Client: Which surface of the target does this binder cover?

Consultant: It lies along a helix of translation initiation factor IF-3 from Zymomonas mobilis subsp. mobilis, where alanines sit among long, charged side chains, and reaches a loop near the N-terminus. The structures and all effects on binding discussed here are computed, not measured.

Client: Here is the target sequence: MMRRPHGQAAMPMSGPRYNEFIQSPRVRVIDENGENLGVMYTRQAMEQAQEVGLDLVEVSPNADPPVAKFLDVGKYKYEAQKKANLARKTQKTQEIKEIKLRPNIDQHDYDTKMKKIVQFLEDGDKVKVTLRFRGREMAHGQLGMQVMQRVQADTQEIAKVEQHPRMEGRQMLMVVAPK

And the starting minibinder, 94 residues long: SQEEENDRIIINFIRQLRQEDYESPEELDEEFLRQRRELMRERNGNVDEYVLIILILAYLILREELARELAQEAEENSPEGKRRREEEEERRRQ

How does a design with Q to K at position 16 and L to F at position 57 fare?

Consultant: Positions refer to the binder, and names like Y76 to the target unless I say otherwise. Each design is compared with the template, the best so far. Glutamine 16, in helix 1, has no steady contact, while leucine 57, in helix 3, rests on P16 and Y76. Predicted affinity rises, and this becomes the template. The binder shifts, setting the phenylalanine against V73, Y76 and K77, while the lysine stays free. The ring may cover this patch better, though neither substitution is tested alone.

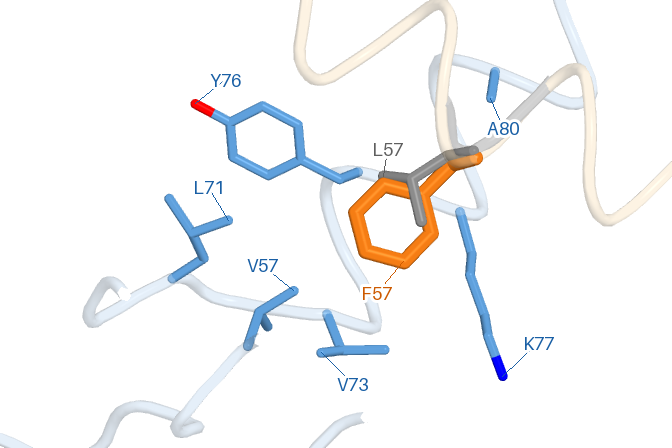
L to F at position 57 near target V73, Y76 and K77, with the old side chain gray, the new one orange and target residues blue. Dashes in these pictures mark polar contacts in a single prediction; the text goes by what most predictions agree on, which may be fewer bonds.

Client: What about R to L at position 18, E to D at position 23 and I to Q at position 56?

Consultant: The arginine hydrogen-bonds to the A84 backbone but sits near the positive R88. The glutamate, in a loop, is off the interface, and the isoleucine touches P16. There is a predicted gain, and all three carry forward. In a shifted pose, the leucine meets A87 and R88, the glutamine keeps P16, and the aspartate stays free. Replacing charge repulsion with nonpolar contact plausibly contributes.

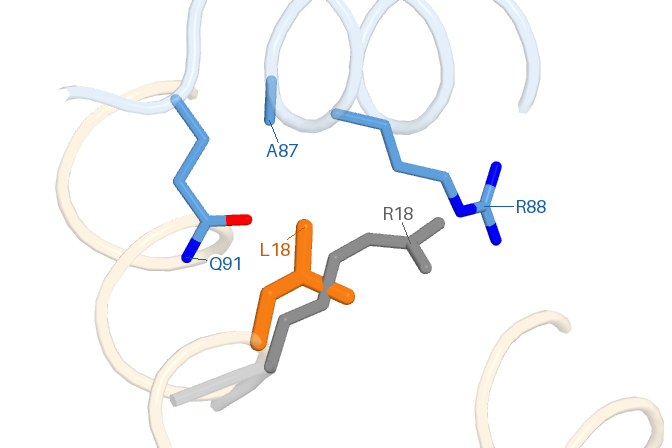
R to L at position 18, beside target A87, R88 and Q91.

Client: And L to E at position 18, Q to W at position 56 and Q to E at position 72?

Consultant: Leucine 18 touches A87 and R88, glutamine 56 touches P16, and glutamine 72 has no partner. Predicted affinity holds about level, so the template stays. Glutamate 18 forms a salt bridge with R88 but leaves A87, the tryptophan covers G15 and P16, and position 72 remains free. The new contacts may merely offset the lost packing.

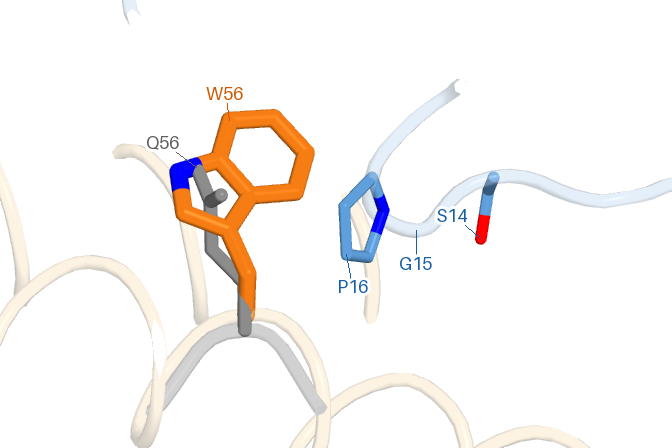
Q to W at position 56, beside target S14, G15 and P16.

Client: What comes of D to E at position 7, I to L at position 14 and Y to K at position 50?

Consultant: The aspartate pairs with K83, the isoleucine lies on K83, A84 and A87, and the tyrosine meets Y76. The prediction hardly moves, and none is kept. The glutamate preserves the salt bridge, the leucine retains only K83, and the lysine grazes Y76. Added contacts from helix 3 may compensate.

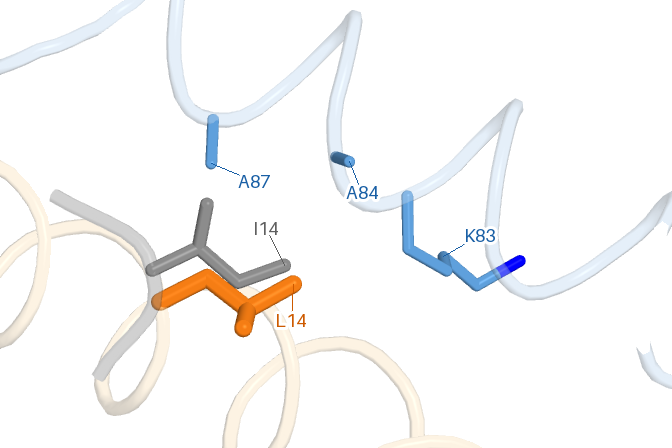
I to L at position 14, with target K83, A84 and A87.

Client: How about L to F at position 60?

Consultant: In the template, this helix 3 leucine makes no lasting contact. A slight predicted gain makes this the new template. The phenylalanine lies across S14, G15 and P16, probably because the larger, flat ring reaches the loop more readily.

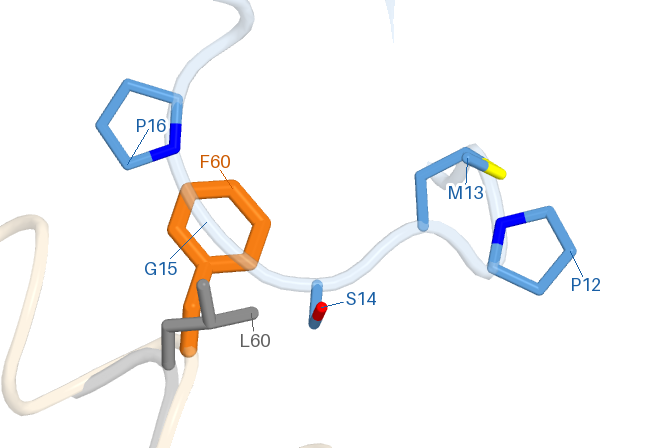
L to F at position 60, by the target loop from P12 to P16.

Client: And R to L at position 15?

Consultant: The arginine leans on A87 and hydrogen-bonds to T90. Predicted affinity is essentially unchanged, so the arginine stays. The leucine touches A87, T90 and Q91, apparently an even trade of a hydrogen bond for other contacts.

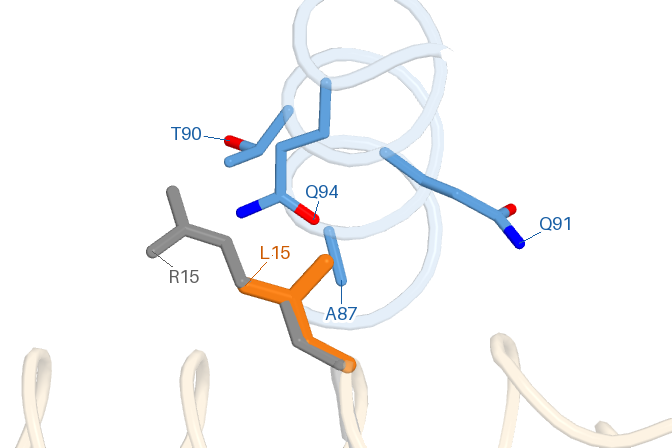
R to L at position 15, near target A87, T90 and Q91.

Client: What do Q to R at position 19 and P to V at position 25 do?

Consultant: The glutamine brushes Q91, and the proline, in helix 2, is off the interface. Predicted affinity falls slightly, and both are dropped. The arginine hydrogen-bonds to the G124 backbone, and the valine finds no partner. Binder I53 loses V59 and binder F60 loses S14, which may outweigh the additions.

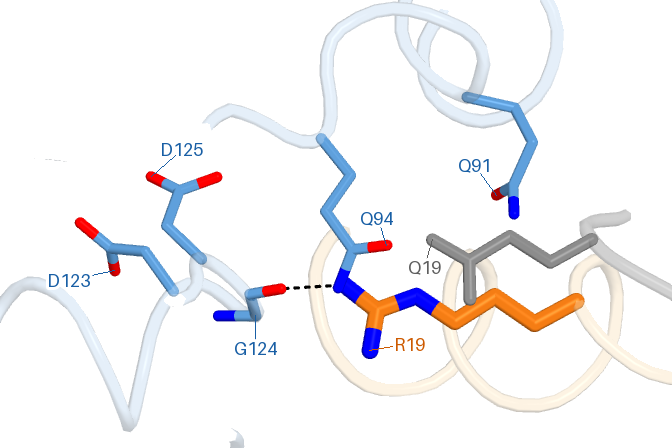
Q to R at position 19, with target Q91, D123 and G124.

Client: And I to M at position 14?

Consultant: The isoleucine spans K83, A84 and A87. The predicted result is a tie, leaving the template in place. The methionine keeps only A84, while helix 3 picks up contacts. Together with the earlier leucine, this suggests some tolerance for similarly sized nonpolar residues.

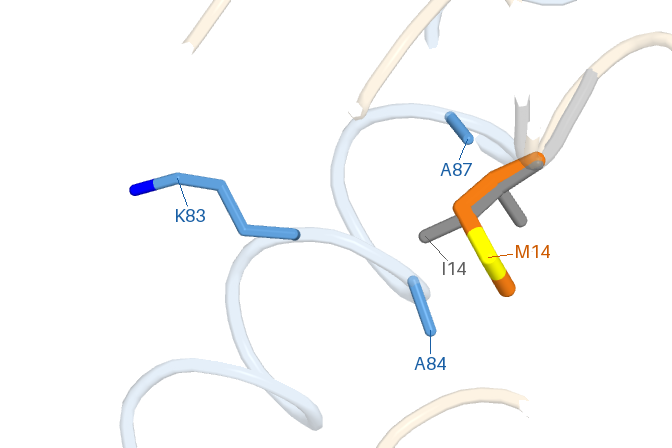
I to M at position 14, beside target K83, A84 and A87.

Client: What about Q to S at position 19 with Y to N at position 50?

Consultant: The glutamine skims Q91, while the tyrosine touches Y76 and hydrogen-bonds to E79. No real gain or loss is predicted, and neither is kept. The serine just reaches Q91 and E98, and the asparagine hydrogen-bonds to Y76, perhaps standing in for the ring's contacts.

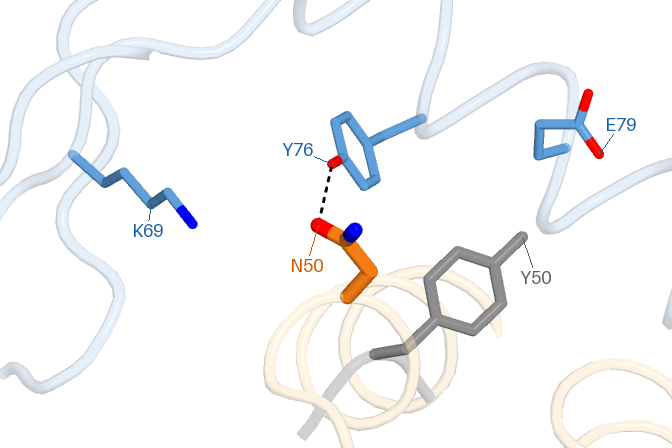
Y to N at position 50, near target K69, Y76 and E79.

Client: How does E to S at position 64 fare?

Consultant: This helix 3 glutamate has no regular target partner. Predicted affinity is about the same, and the template stands. The serine has no partner either, which probably explains the indifference.

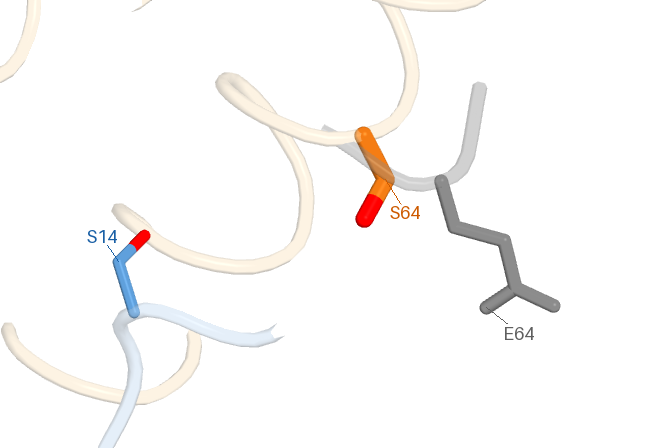
E to S at position 64, shown with target S14.

Client: And L to Y at position 18 with A to L at position 58?

Consultant: The leucine sits on A87 and R88, and the alanine, in helix 3, lightly touches A80. The predicted loss is large, so both are discarded. The tyrosine keeps those partners, adding Q91 and a hydrogen bond to R88, and the new leucine meets A84. However, binder E49 loses its salt bridge to K69. Extra bulk may keep the helices from seating closely, though either substitution could be responsible.

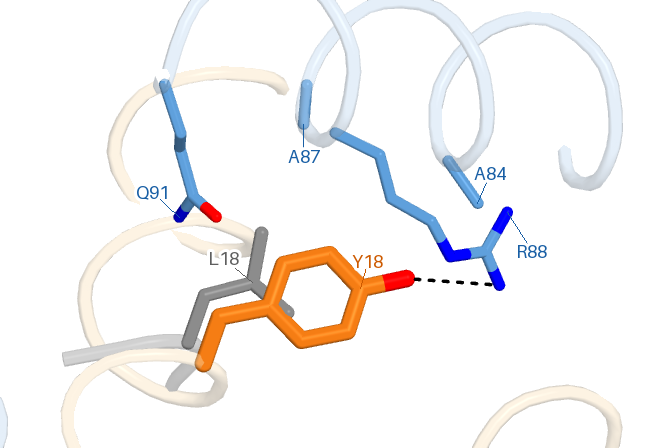
L to Y at position 18, with target A84, A87, R88 and Q91.

Client: What does R to E at position 41 do?

Consultant: The arginine, in helix 2, makes no steady contact. The prediction stays flat, and the template is unchanged. The glutamate is also unengaged, so charge here seems to matter little.

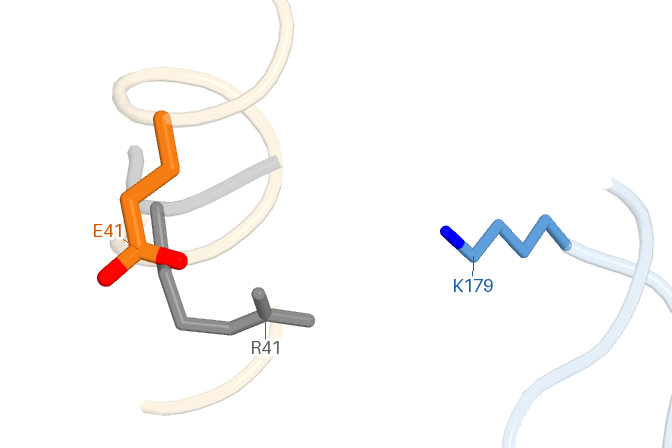
R to E at position 41, shown with target K179.

Client: How about L to E at position 18, Q to R at position 19 and F to L at position 60?

Consultant: The leucine contacts A87 and R88, the glutamine grazes Q91, and the phenylalanine covers S14 through P16. Predicted affinity falls, and nothing carries forward. The glutamate pairs with R88, the arginine reaches I96 and E98, and leucine 60 retains G15 and P16. Reduced packing at A87 and the loop may contribute, but the effects cannot be separated.

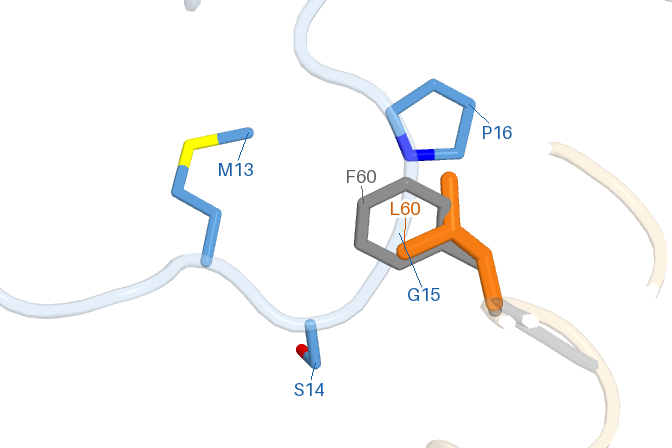
F to L at position 60, by target M13 through P16.

Client: And I to W at position 11?

Consultant: This helix 1 isoleucine nestles among K83, L86 and A87. The result is a predicted loss, so it stays isoleucine. The tryptophan leaves K83, reaches D123 and hydrogen-bonds to T90. The pose shifts, and binder R15 loses A87 and T90. The ring is probably too large to fit without displacing its neighbors.

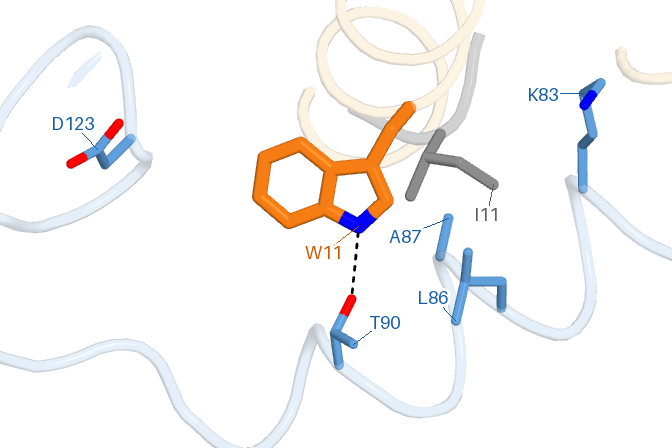
I to W at position 11, among target K83, L86, A87, T90 and D123.

Client: What follows from K to E at position 16, L to A at position 18 and F to L at position 60?

Consultant: The lysine is free, the leucine lies on A87 and R88, and the phenylalanine spans S14 through P16. Predicted affinity falls sharply, and the design is set aside. With the binder repositioned, the glutamate brushes E98, the alanine has no steady contact, and leucine 60 meets only P12. Shrinking two packing residues at once likely loosens both patches.

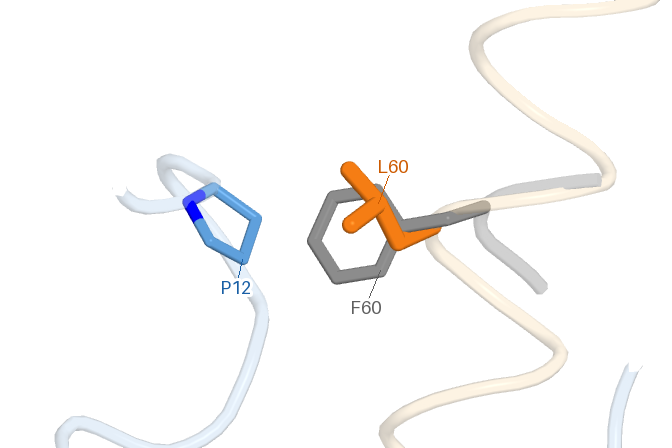
F to L at position 60, shown with target P12.

Client: And F to S at position 60 with I to S at position 61?

Consultant: The phenylalanine covers that same loop, and the isoleucine rests on A80 and Q81. Predicted affinity barely changes, and the template remains. In an altered pose, serine 60 hydrogen-bonds to S14 and the G15 backbone, and serine 61 to Q81. Polar contacts apparently can replace packing here.

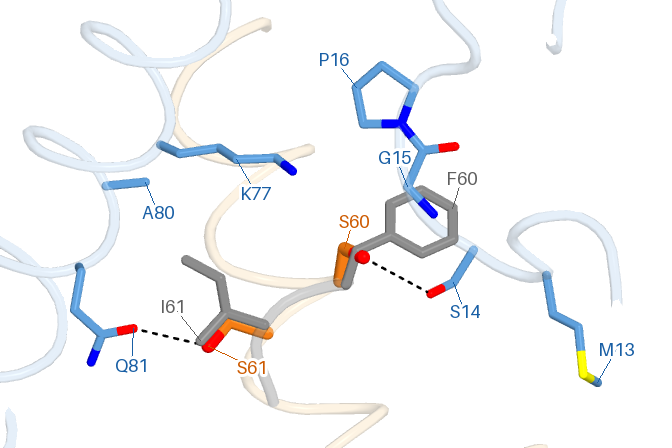
F to S at position 60 and I to S at position 61, near target S14, G15, A80 and Q81.

Client: What about Q to R at position 19, L to F at position 28 and L to Q at position 33?

Consultant: The glutamine skims Q91, and neither helix 2 leucine holds a target contact in the template. Predicted affinity rises slightly, giving a new template. The pose shifts, but the arginine only grazes Q91 and K92, and the other two stay off the interface. The contacts do not explain this gain.

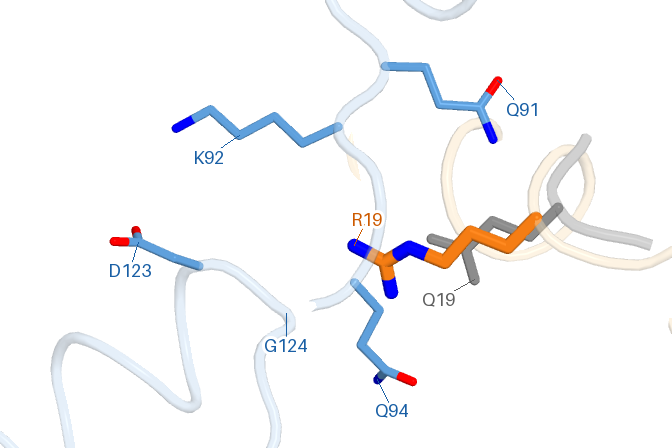
Q to R at position 19, near target Q91, K92 and Q94.

Client: And I to Q at position 11, Y to M at position 50 and F to L at position 57?

Consultant: The isoleucine touches K83, L86 and A87, the tyrosine Y76 and E79, and the phenylalanine P16, Y76 and K77. A large predicted loss rules these out. The glutamine touches L86 and A87 and hydrogen-bonds to the helix backbone, the methionine keeps only Y76, and the leucine gives up K77. Binder E49 also loses K69. Weakening several central contacts together is the likely cause.

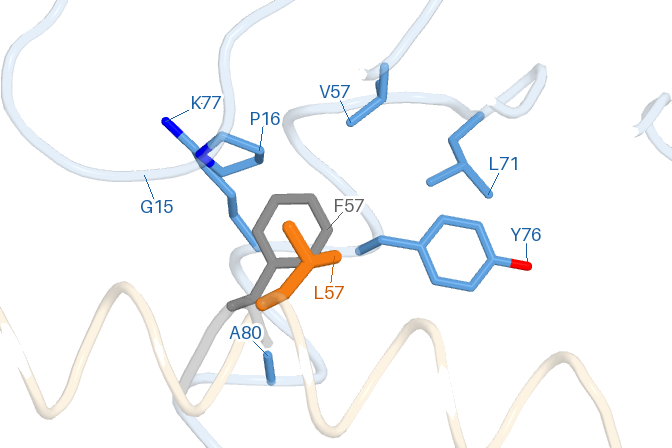
F to L at position 57, among target P16, Y76, K77 and A80.

Client: Which design comes out best overall?

Consultant: The template that gained arginine 19, phenylalanine 28 and glutamine 33. It also carries lysine 16, leucine 18, aspartate 23, glutamine 56 and phenylalanines 57 and 60. Its predicted affinity is far above the starting design's, and its interface is modelled with confidence.

Its sequence is: SQEEENDRIIINFIRKLLREDYDSPEEFDEEFQRQRRELMRERNGNVDEYVLIILQFAYFILREELARELAQEAEENSPEGKRRREEEEERRRQ

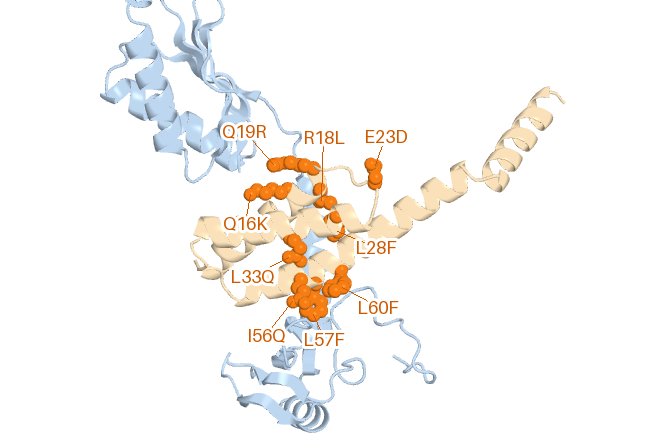
The final complex, with the target pale blue, the binder pale orange and side chains that differ from the start as orange spheres.

Client: So what does this target want from a binder?

Consultant: The predictions favor two helices laying nonpolar side chains over A80, A84, A87 and their neighbors. On helix 1, that means medium-sized residues at positions 11, 14 and 18, with leucine rather than arginine facing R88. On helix 3, they favor phenylalanine 57 against Y76 and K77, alongside isoleucines 53 and 54, which are never varied. Phenylalanine 60 adds a little at the loop, though serines at 60 and 61 together do about as well.

Around this core, acidic residues at positions 7, 49 and 65 pair with K83, K69 and R88, and glutamine 56 hydrogen-bonds to the V59 backbone. Positions 15, 41, 50 and 64 appear more forgiving. The predictions argue against tryptophan at 11 and, with the caveat that these come in combinations, against enlarging 18 and 58, shrinking 18 and 60, or pairing a polar residue at 11 with loss of the rings at 50 and 57.